The target is a bacterial protein containing an Activator of Hsp90 ATPase homologue 1/2-like C-terminal domain. Its site is a stretch of strands and neighbouring loops that mixes hydrophobic and charged side chains, and the binder is a nanobody. All structures and outcomes here are computed, so experiments might tell a different story.

Target sequence: MDFTLTTQIKATPKQIYKSWLSTQRHTKMTGSPAYVSDKVGDIFKAWRGYITGSNIKLEPYNRIVQSWRSSNFEDSESDSQIEVLLSENGEETTLTLNHTNLPESGEHYKEGWEKHYFEPMRQYFEGLNED

Starting nanobody: QVQLQESGGGLVQAGGSLRLSCAASGSSRPMDIVDWDRQAPGKQRELVATILSSGSTHYADSVKGRFTISRDNAKNTVYLQMNSLKPEDTAVYYCNAVMRLSPRLTKSYWGQGTQVTVSS

Computed backbone of the complex, before any changes:
């Protein structure tokens, strides 16, 4: 199954992009350990290994394409894919998340993205802008 | 099937040393991002040390200078050398590794854990 989610974050595309692909910033903004890279082909892990994947395509400050797998995937199921698109919208950035090639049982990942990524990210970046 | 097995735990007096091993079986693919976590009774699991495929390492502040993580790629094994052990190091130690089994299959695995008990 596939889905698209959209959120507004009070940060620049550069801030979001760099934070998504920074081990320290990704860990801080989600509140859970991650190891990520800003190099195409590199493996990443997030949420103590609940999420794994690799960097497929990186367009600085504009687009991130990663393979994506949770521990809930069956061994017969290939990795899904995420595409993060960043577009300036005034003083905010519109983040569009395209999640494709999910198992049919993947509806619950929509709520997971909001709870574990979008809401924490909005809070994280609003905190940075207040200093 | 890929399995991670921890070994080398046991009972040791404070100030002593242990070396833990985390070995992968069921695949010849290298372990990439490898963590050692620990969980003491009634506490949350905490990250202890990490080694990346590049050889780069990271440590929790509570173990820095006492613990050393290392890897042996030929044996597909990661080690945690624990020196100057303290009673607060008592926990079950778990390894977690990410392995790219194929271009479209990148999974993480957890071992079942090994008990470390440090007596005063």
């Amino acid at each position: 199954m596939d889905f698209t989610l959209t959120t507004q974050i009070k940060a620049t595309p550069k801030q979001i992009y760099k934070s998504w692909l920074s081990t320290q910033r990704h860990t801080k903004m989600t509140g859970s350990p991650a190891y990520v890279s800003d190099k195409v082909g590199d493996i990443f892990k997030a949420w103590r290994g609940y999420i794994t994947g690799s960097n497929i395509k990186l367009e600085p400050y504009n687009r991130i394409v990663q393979s994506w797998r949770s521990s809930n995937f069956e061994d017969s199921e290939s990795d899904s894919q995420i595409e993060v698109l960043l577009s300036e919208n005034g003083e905010e950035t519109t983040l569009t998340l395209n999640h494709t090639n999910l198992p049919e049982s993947g509806e619950h990942y929509k709520e997971g993205w909001e709870k574990h990524y979008f809401e924490p990210m909005r809070q994280y970046f609003e905190g940075l802008n207040e200093d | 099937q890929v399995q991670l097995q921890e070994s080398g735990g046991g009972l040791v007096q404070a100030g002593g040393s242990l070396r833990l091993s985390c070995a992968a079986s069921g695949s010849s693919r290298p372990m990439d991002i490898v963590d050692w976590d620990r969980q003491a009774p009634g506490k949350q699991r905490e990250l202890v040390a990490t080694i990346l495929s590049s050889g780069s390492t990271h440590y929790a502040d509570s173990v820095k200078g006492r613990f050393t993580i290392s890897r042996d790629n030929a044996k597909n094994t990661v080690y945690l050398q624990m020196n100057s052990l303290k009673p607060e190091d008592t926990a079950v130690y778990y390894c977690n590794a990410v392995m790219r089994l194929s271009p479209r299959l990148t999974k993480s695995y957890w071992g079942q854990g090994t008990q470390v008990t440090v007596s005063s």

Numbering is sequential along each chain, not by an antibody scheme. Every replacement is in the binder, and each variant is made from and compared with the template, the best design so far.

## Positions 100, 104 and 108

What happens with glycine in place of Arg100, leucine in place of Arg104 and asparagine in place of Ser108, all in CDR3? Arg100 hydrogen-bonds to the target's Gly41 and Ser54 and lies against Ile43. Arg104 pairs backbones with target Asp79, and Ser108 hydrogen-bonds to the backbone of target Gly49.

Prediction: The variant is far inferior by the score. Leu104 keeps the backbone pairing, but Gly100 and Asn108 lose their hydrogen bonds and only graze the target. Weaker anchoring on both sides of the loop may be responsible.

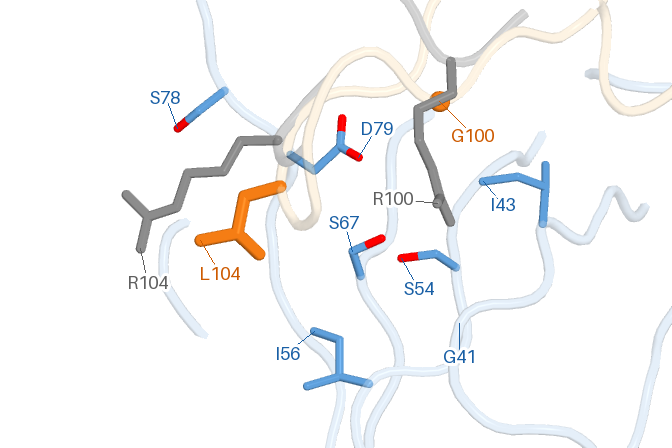
Glycine in place of Arg100 and leucine in place of Arg104, with old side chains gray, new ones orange and target residues, including Ile43, Ser54 and Asp79, blue. Dashes in these pictures mark polar contacts in a single prediction; some don't hold up in repeat predictions, and the text doesn't count them.

## Positions 32, 50 and 100

How about phenylalanine in place of Asp32, aspartate in place of Thr50 and histidine in place of Arg100? Asp32 in CDR1 rests on target Ile43, as does Arg100, while Thr50 in CDR2 touches and hydrogen-bonds to target Tyr35.

Prediction: By the score, this is far inferior. All three still touch those residues, but the hydrogen bonds from positions 50 and 100 disappear and the binder shifts. Histidine may be too short to stand in for arginine, though its effect is not isolated.

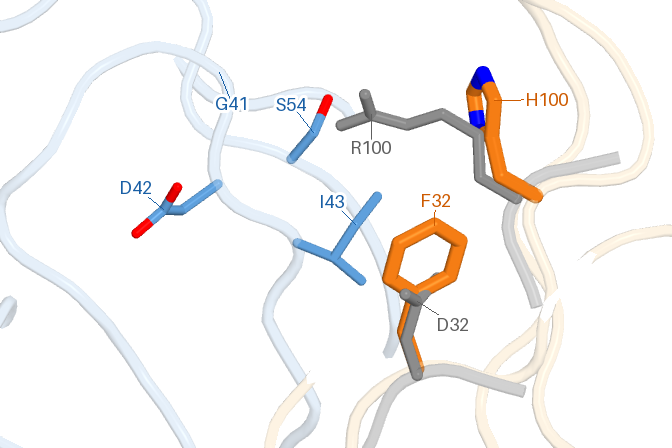
Histidine in place of Arg100 and phenylalanine in place of Asp32, with target Gly41, Ile43 and Ser54.

## Position 107

What does serine in place of Lys107 do? This CDR3 lysine forms a salt bridge with target Asp75 but also lies against the positively charged target Arg69.

Prediction: The score is about level, and the template stays. Ser107 only brushes target Thr52 and Arg69. Losing an attraction and a repulsion together plausibly cancels out.

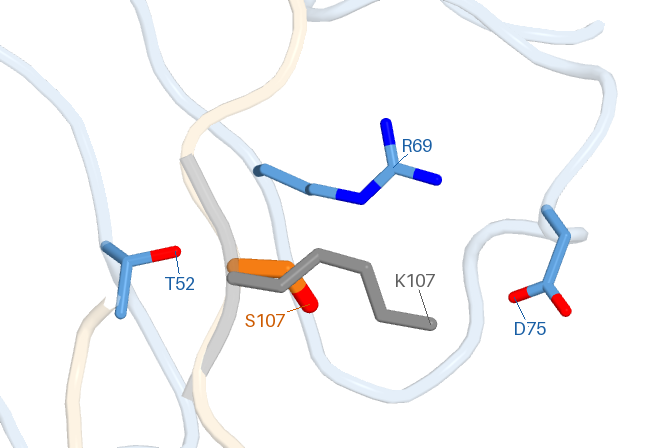
Serine in place of Lys107, with target Thr52, Arg69 and Asp75.

## Positions 33, 35 and 50

What follows from tyrosine in place of Ile33, isoleucine in place of Asp35 and leucine in place of Thr50? Ile33 nestles among the target's Tyr35, Ile43, Phe44 and Lys45. Asp35 forms a salt bridge with that lysine, and Thr50 hydrogen-bonds to the tyrosine.

Prediction: The result is far inferior by the score, with no reliable binding arrangement. Crowding at position 33 and the removal of two polar partners could each contribute.

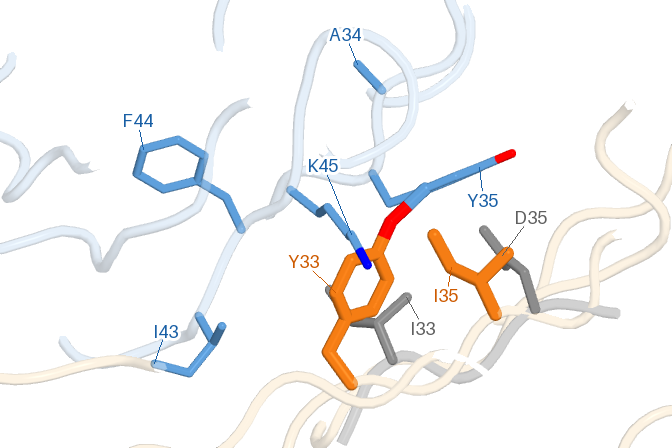
Tyrosine in place of Ile33 and isoleucine in place of Asp35, with target Tyr35, Ile43, Phe44 and Lys45.

## Positions 33, 100 and 108

What of methionine in place of Ile33, leucine in place of Arg100 and proline in place of Ser108? Ile33 and Arg100 both touch target Ile43, while Arg100 and Ser108 hydrogen-bond to the target's backbone.

Prediction: This variant is far inferior by the score and cannot be placed with confidence. Leucine and proline lack hydrogen-bonding side chains, and proline restricts the backbone, which may unsettle CDR3.

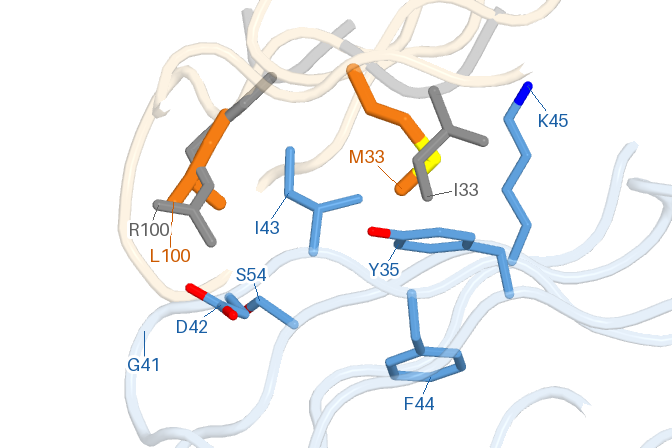
Methionine in place of Ile33 and leucine in place of Arg100, with target Tyr35, Gly41, Ile43 and Ser54.

## Position 105

What changes with isoleucine in place of Leu105? This CDR3 leucine leans on target Arg69, and its backbone hydrogen-bonds to target Asp79.

Prediction: The variant is superior by the score and becomes the template. Ile105 makes only glancing contact with target Arg69, Asp75, Glu77, Ser78 and Asp79, so contacts do not explain the gain. Branching close to the backbone might favor the loop's bound shape.

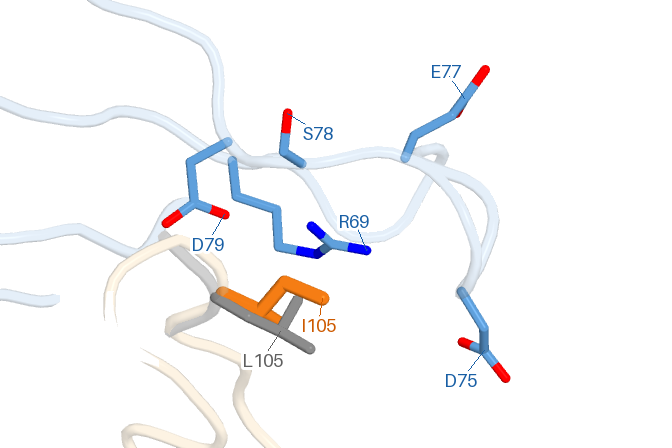
Isoleucine in place of Leu105, with target Arg69, Asp75, Glu77, Ser78 and Asp79.

## Position 108

How does threonine in place of Ser108 fare? The serine sits against target Gly49 and hydrogen-bonds to its backbone.

Prediction: Threonine is inferior by the score. Both interactions persist, leaving no obvious cause, although the extra methyl group may fit awkwardly.

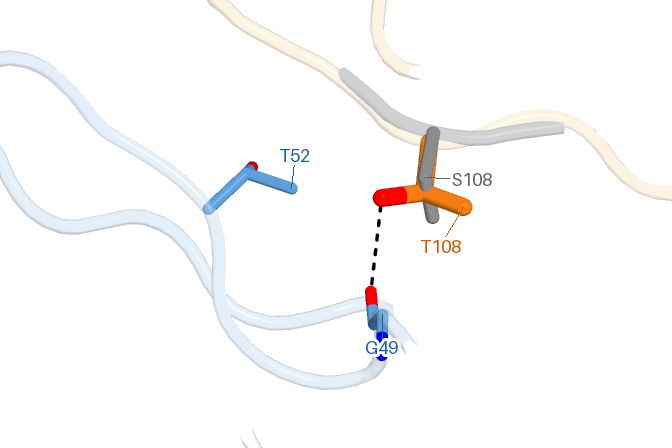
Threonine in place of Ser108, with target Gly49 and Thr52.

## Positions 98, 104 and 105

What comes of phenylalanine in place of Val98, glycine in place of Arg104 and arginine in place of Ile105? Val98 in CDR3 touches target Ile43, Lys45 and Thr52. Arg104 pairs backbones with target Asp79, and Ile105 skims the surface around it.

Prediction: By the score the combination is far inferior, and its placement is uncertain. The ring may crowd the target's strands, while glycine may loosen the loop.

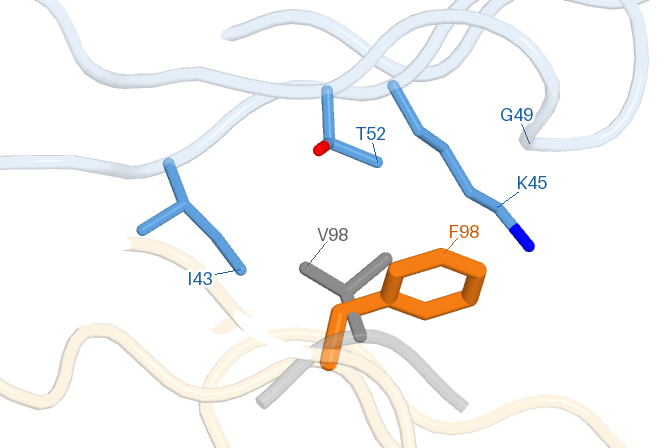
Phenylalanine in place of Val98, with target Ile43, Lys45 and Thr52.

## Positions 33, 35 and 96

What happens with methionine in place of Ile33, glutamate in place of Asp35 and tyrosine in place of Asn96? All three originals meet target Lys45, through packing, a salt bridge and a hydrogen bond respectively.

Prediction: The variant is far inferior by the score, and no dependable complex emerges. Glutamate preserves the charge, but three longer side chains probably disturb the fit around the lysine.

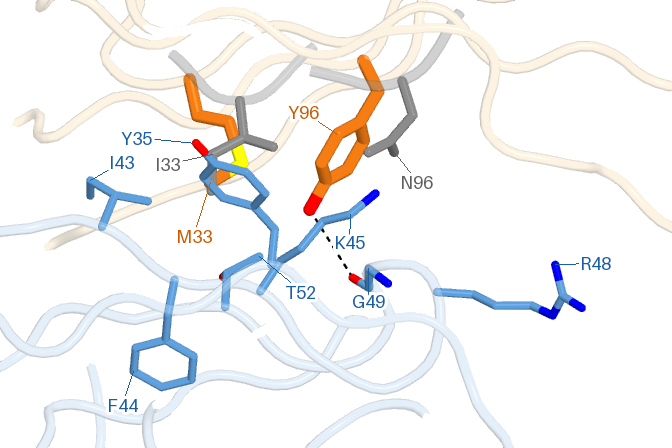
Methionine in place of Ile33 and tyrosine in place of Asn96, with target Tyr35, Ile43, Lys45 and Arg48.

## Positions 105, 107 and 108

How about glutamine in place of Ile105, methionine in place of Lys107 and alanine in place of Ser108? Ile105 touches the target lightly, Lys107 pairs with target Asp75, and Ser108 hydrogen-bonds to target Gly49.

Prediction: The score is essentially unchanged, so the template stands. Gln105 hydrogen-bonds to the backbone of target Asp75 and, through its own backbone, to Asp79. Met107 and Ala108 keep contact but give up their polar interactions. These gains and losses may balance.

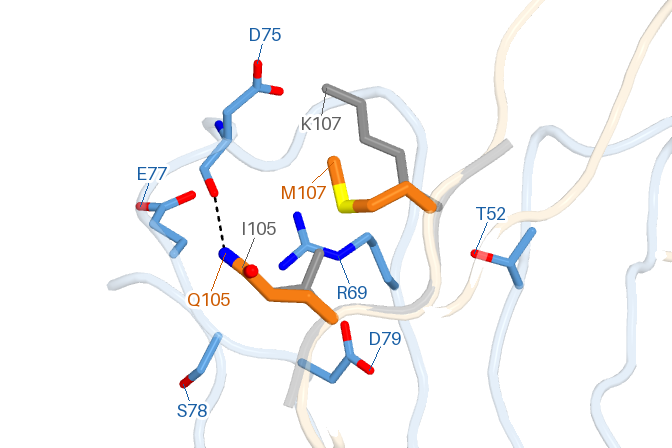
Glutamine in place of Ile105 and methionine in place of Lys107, with target Arg69, Asp75 and Asp79.

## Positions 32, 58 and 98

What follows from glutamate in place of Asp32, tyrosine in place of His58 and alanine in place of Val98? Asp32 touches target Ile43, His58 in CDR2 has no lasting contact, and Val98 meets target Ile43, Lys45 and Thr52.

Prediction: This variant is superior by the score, and all three replacements join Ile105 in the template. Glu32 stays on target Ile43, Tyr58 reaches target Thr23 and Tyr35, and Ala98 retains only Lys45. The binder's Ile33 and Asn96 gain backbone hydrogen bonds to that lysine, and its Leu47 meets target Pro33. Added aromatic contact and closer seating may both help, but credit cannot be divided.

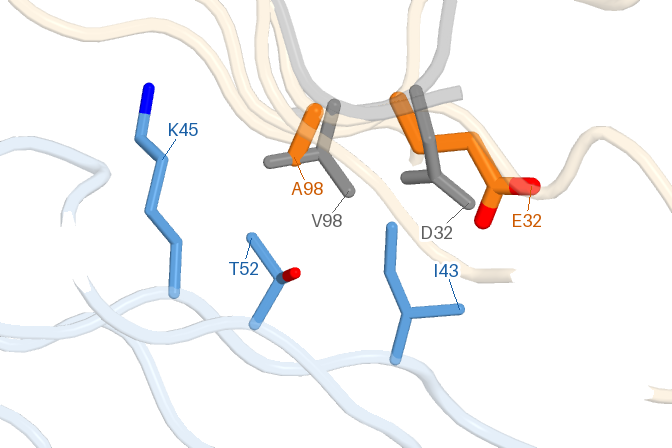
Alanine in place of Val98 and glutamate in place of Asp32, with target Ile43, Lys45 and Thr52.

## Position 97

What does lysine in place of Ala97 do? This CDR3 alanine only grazes target Lys45.

Prediction: By the score, lysine is far inferior. It finds no stable partner, and despite some new contacts elsewhere, the binder loses Asp37's salt bridge to target Arg48, Ile33's backbone bond to target Lys45 and Glu32's contact with target Ile43. The long, charged side chain may distort the base of the loop.

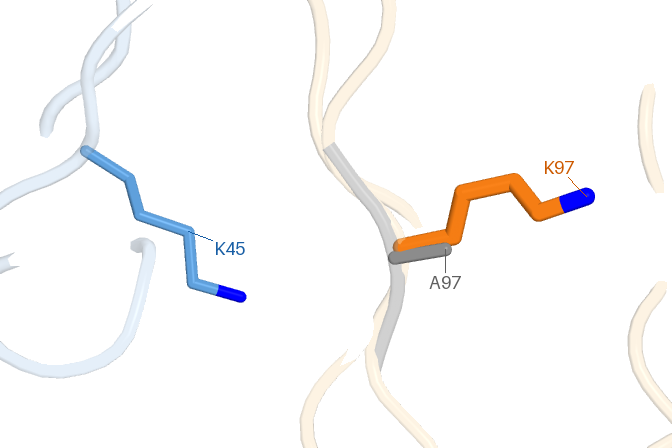
Lysine in place of Ala97, with target Lys45.

## Positions 33, 106 and 107

What of glutamate in place of Ile33, aspartate in place of Thr106 and arginine in place of Lys107? Ile33 sits among target Tyr35, Ile43, Phe44 and Lys45. Thr106 touches target Ile43 and Gly53, with backbone bonds to Thr52 and Asp79, and Lys107 pairs with target Asp75.

Prediction: Far inferior by the score, the variant has no trustworthy position on the target. Placing two negative charges against a partly hydrophobic surface is a likely cost.

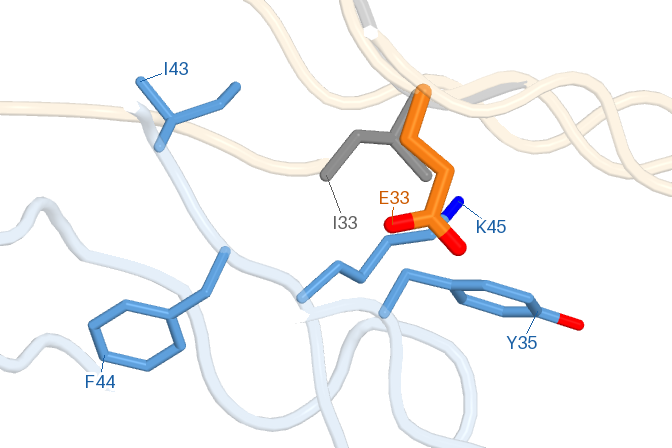
Glutamate in place of Ile33, overlaid on the template's pose, with target Tyr35, Ile43, Phe44 and Lys45.

## Positions 34, 98 and 108

What comes of threonine in place of Val34, tyrosine in place of Ala98 and arginine in place of Ser108? Val34 in CDR1 skims target Lys45, Ala98 rests against it, and Ser108 hydrogen-bonds to target Gly49.

Prediction: The outcome is far inferior by the score, with the binding mode unresolved. Position 98 may lack room for a ring, though arginine could also crowd position 108.

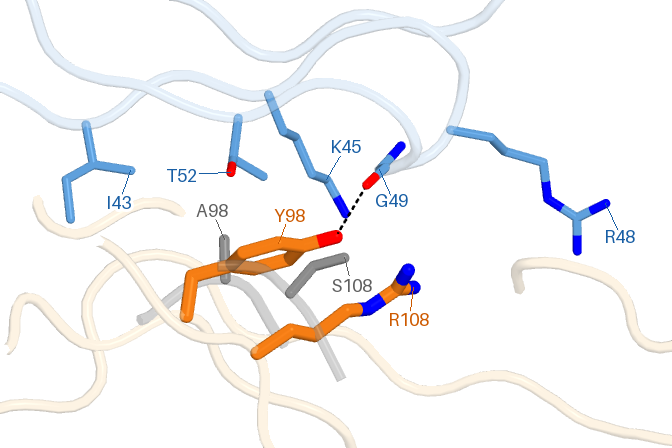
Tyrosine in place of Ala98 and arginine in place of Ser108, with target Lys45, Arg48 and Gly49.

## Positions 58, 106 and 108

What happens with lysine in place of Tyr58, aspartate in place of Thr106 and leucine in place of Ser108? Tyr58 lies against target Thr23 and Tyr35, Thr106 makes backbone bonds to target Thr52 and Asp79, and Ser108 bonds to target Gly49.

Prediction: This set is far inferior by the score. Lys58 scarcely reaches the target, and Leu108 makes no hydrogen bond. Asp106 gains bonds to target Ser54 but sits near the like-charged Asp79. Repulsion and thinner packing around target Tyr35 probably outweigh the new bonds.

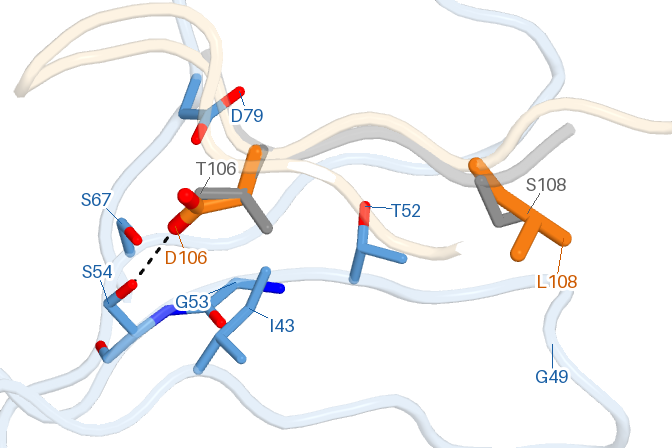
Aspartate in place of Thr106 and leucine in place of Ser108, with target Gly49, Ser54 and Asp79.

## Position 52

How does tyrosine in place of Leu52 fare? This CDR2 leucine rests on target Tyr35.

Prediction: Tyrosine is inferior by the score. It still touches target Tyr35, but the binder's Tyr58 no longer does, suggesting that the two binder rings compete for space.

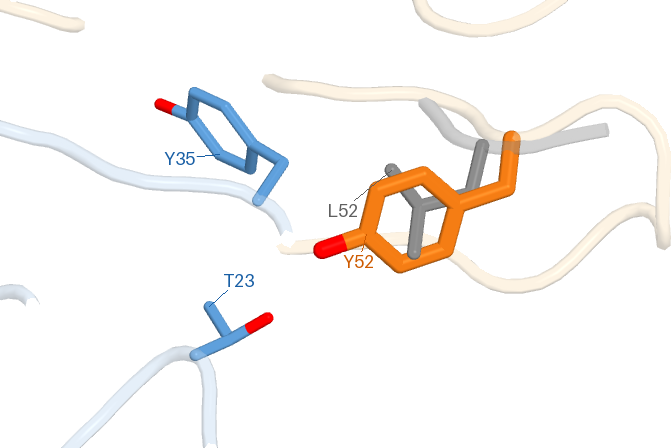
Tyrosine in place of Leu52, with target Thr23 and Tyr35.

## Positions 32, 50 and 105

What follows from methionine in place of Glu32, methionine in place of Thr50 and glutamine in place of Ile105? Glu32 touches target Ile43, Thr50 hydrogen-bonds to target Tyr35, and Ile105 brushes the target near Asp75.

Prediction: By the score, the variant is far inferior. Both methionines keep contact, and Gln105 touches target Arg69 and bonds to the backbone of Asp75, but the hydrogen bond to Tyr35 is gone. Since glutamine appeared earlier in a neutral combination, suspicion falls more on the methionines.

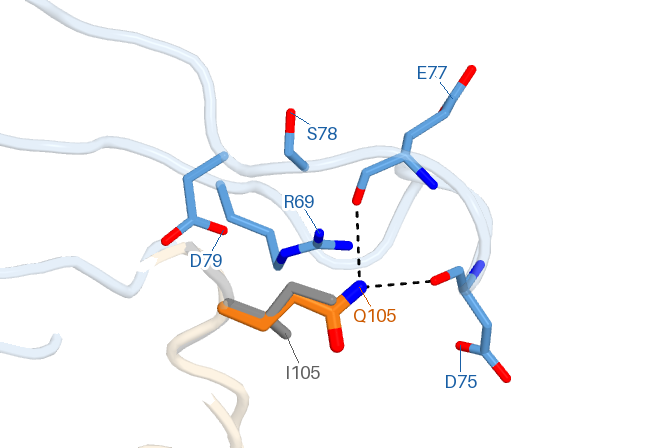
Glutamine in place of Ile105, with target Arg69, Asp75 and Asp79.

## What this target wants

The best design carries Glu32, Tyr58, Ala98 and Ile105. It is far superior to the start by the score, and its interface is predicted with confidence.

Final nanobody: QVQLQESGGGLVQAGGSLRLSCAASGSSRPMEIVDWDRQAPGKQRELVATILSSGSTYYADSVKGRFTISRDNAKNTVYLQMNSLKPEDTAVYYCNAAMRLSPRITKSYWGQGTQVTVSS

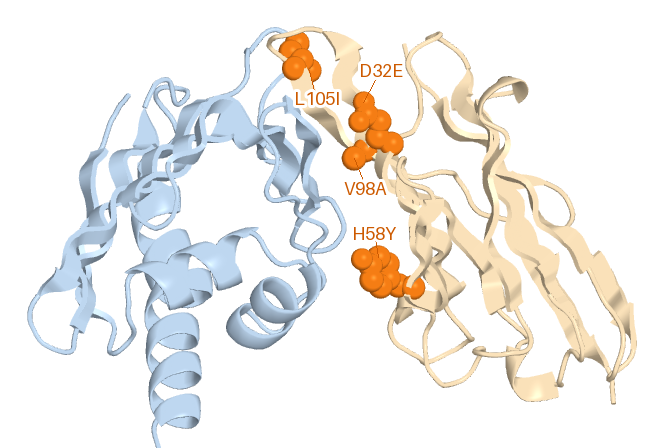
The whole final complex, with the target pale blue, the binder pale orange and side chains that differ from the start as orange spheres.

The predictions favor a binder that surrounds target Lys45 with hydrophobic Ile33, acidic Asp35, polar Asn96 and small Ala98, while acidic Asp37 pairs with target Arg48. Around target Tyr35, they favor hydrogen-bonding Thr50, aliphatic Leu52 and aromatic Tyr58. In CDR3, they favor Arg100 reaching target Gly41, backbone bonds from positions 104 and 106 to target Asp79, isoleucine over leucine at 105 and serine over threonine at 108. Position 107 appears tolerant.

Single replacements argue against lysine at 97 and tyrosine at 52. With less certainty, because they come in combinations, the predictions also disfavor rings at 98, negative charge at 106, and replacing Ile33, Thr50 or Arg100.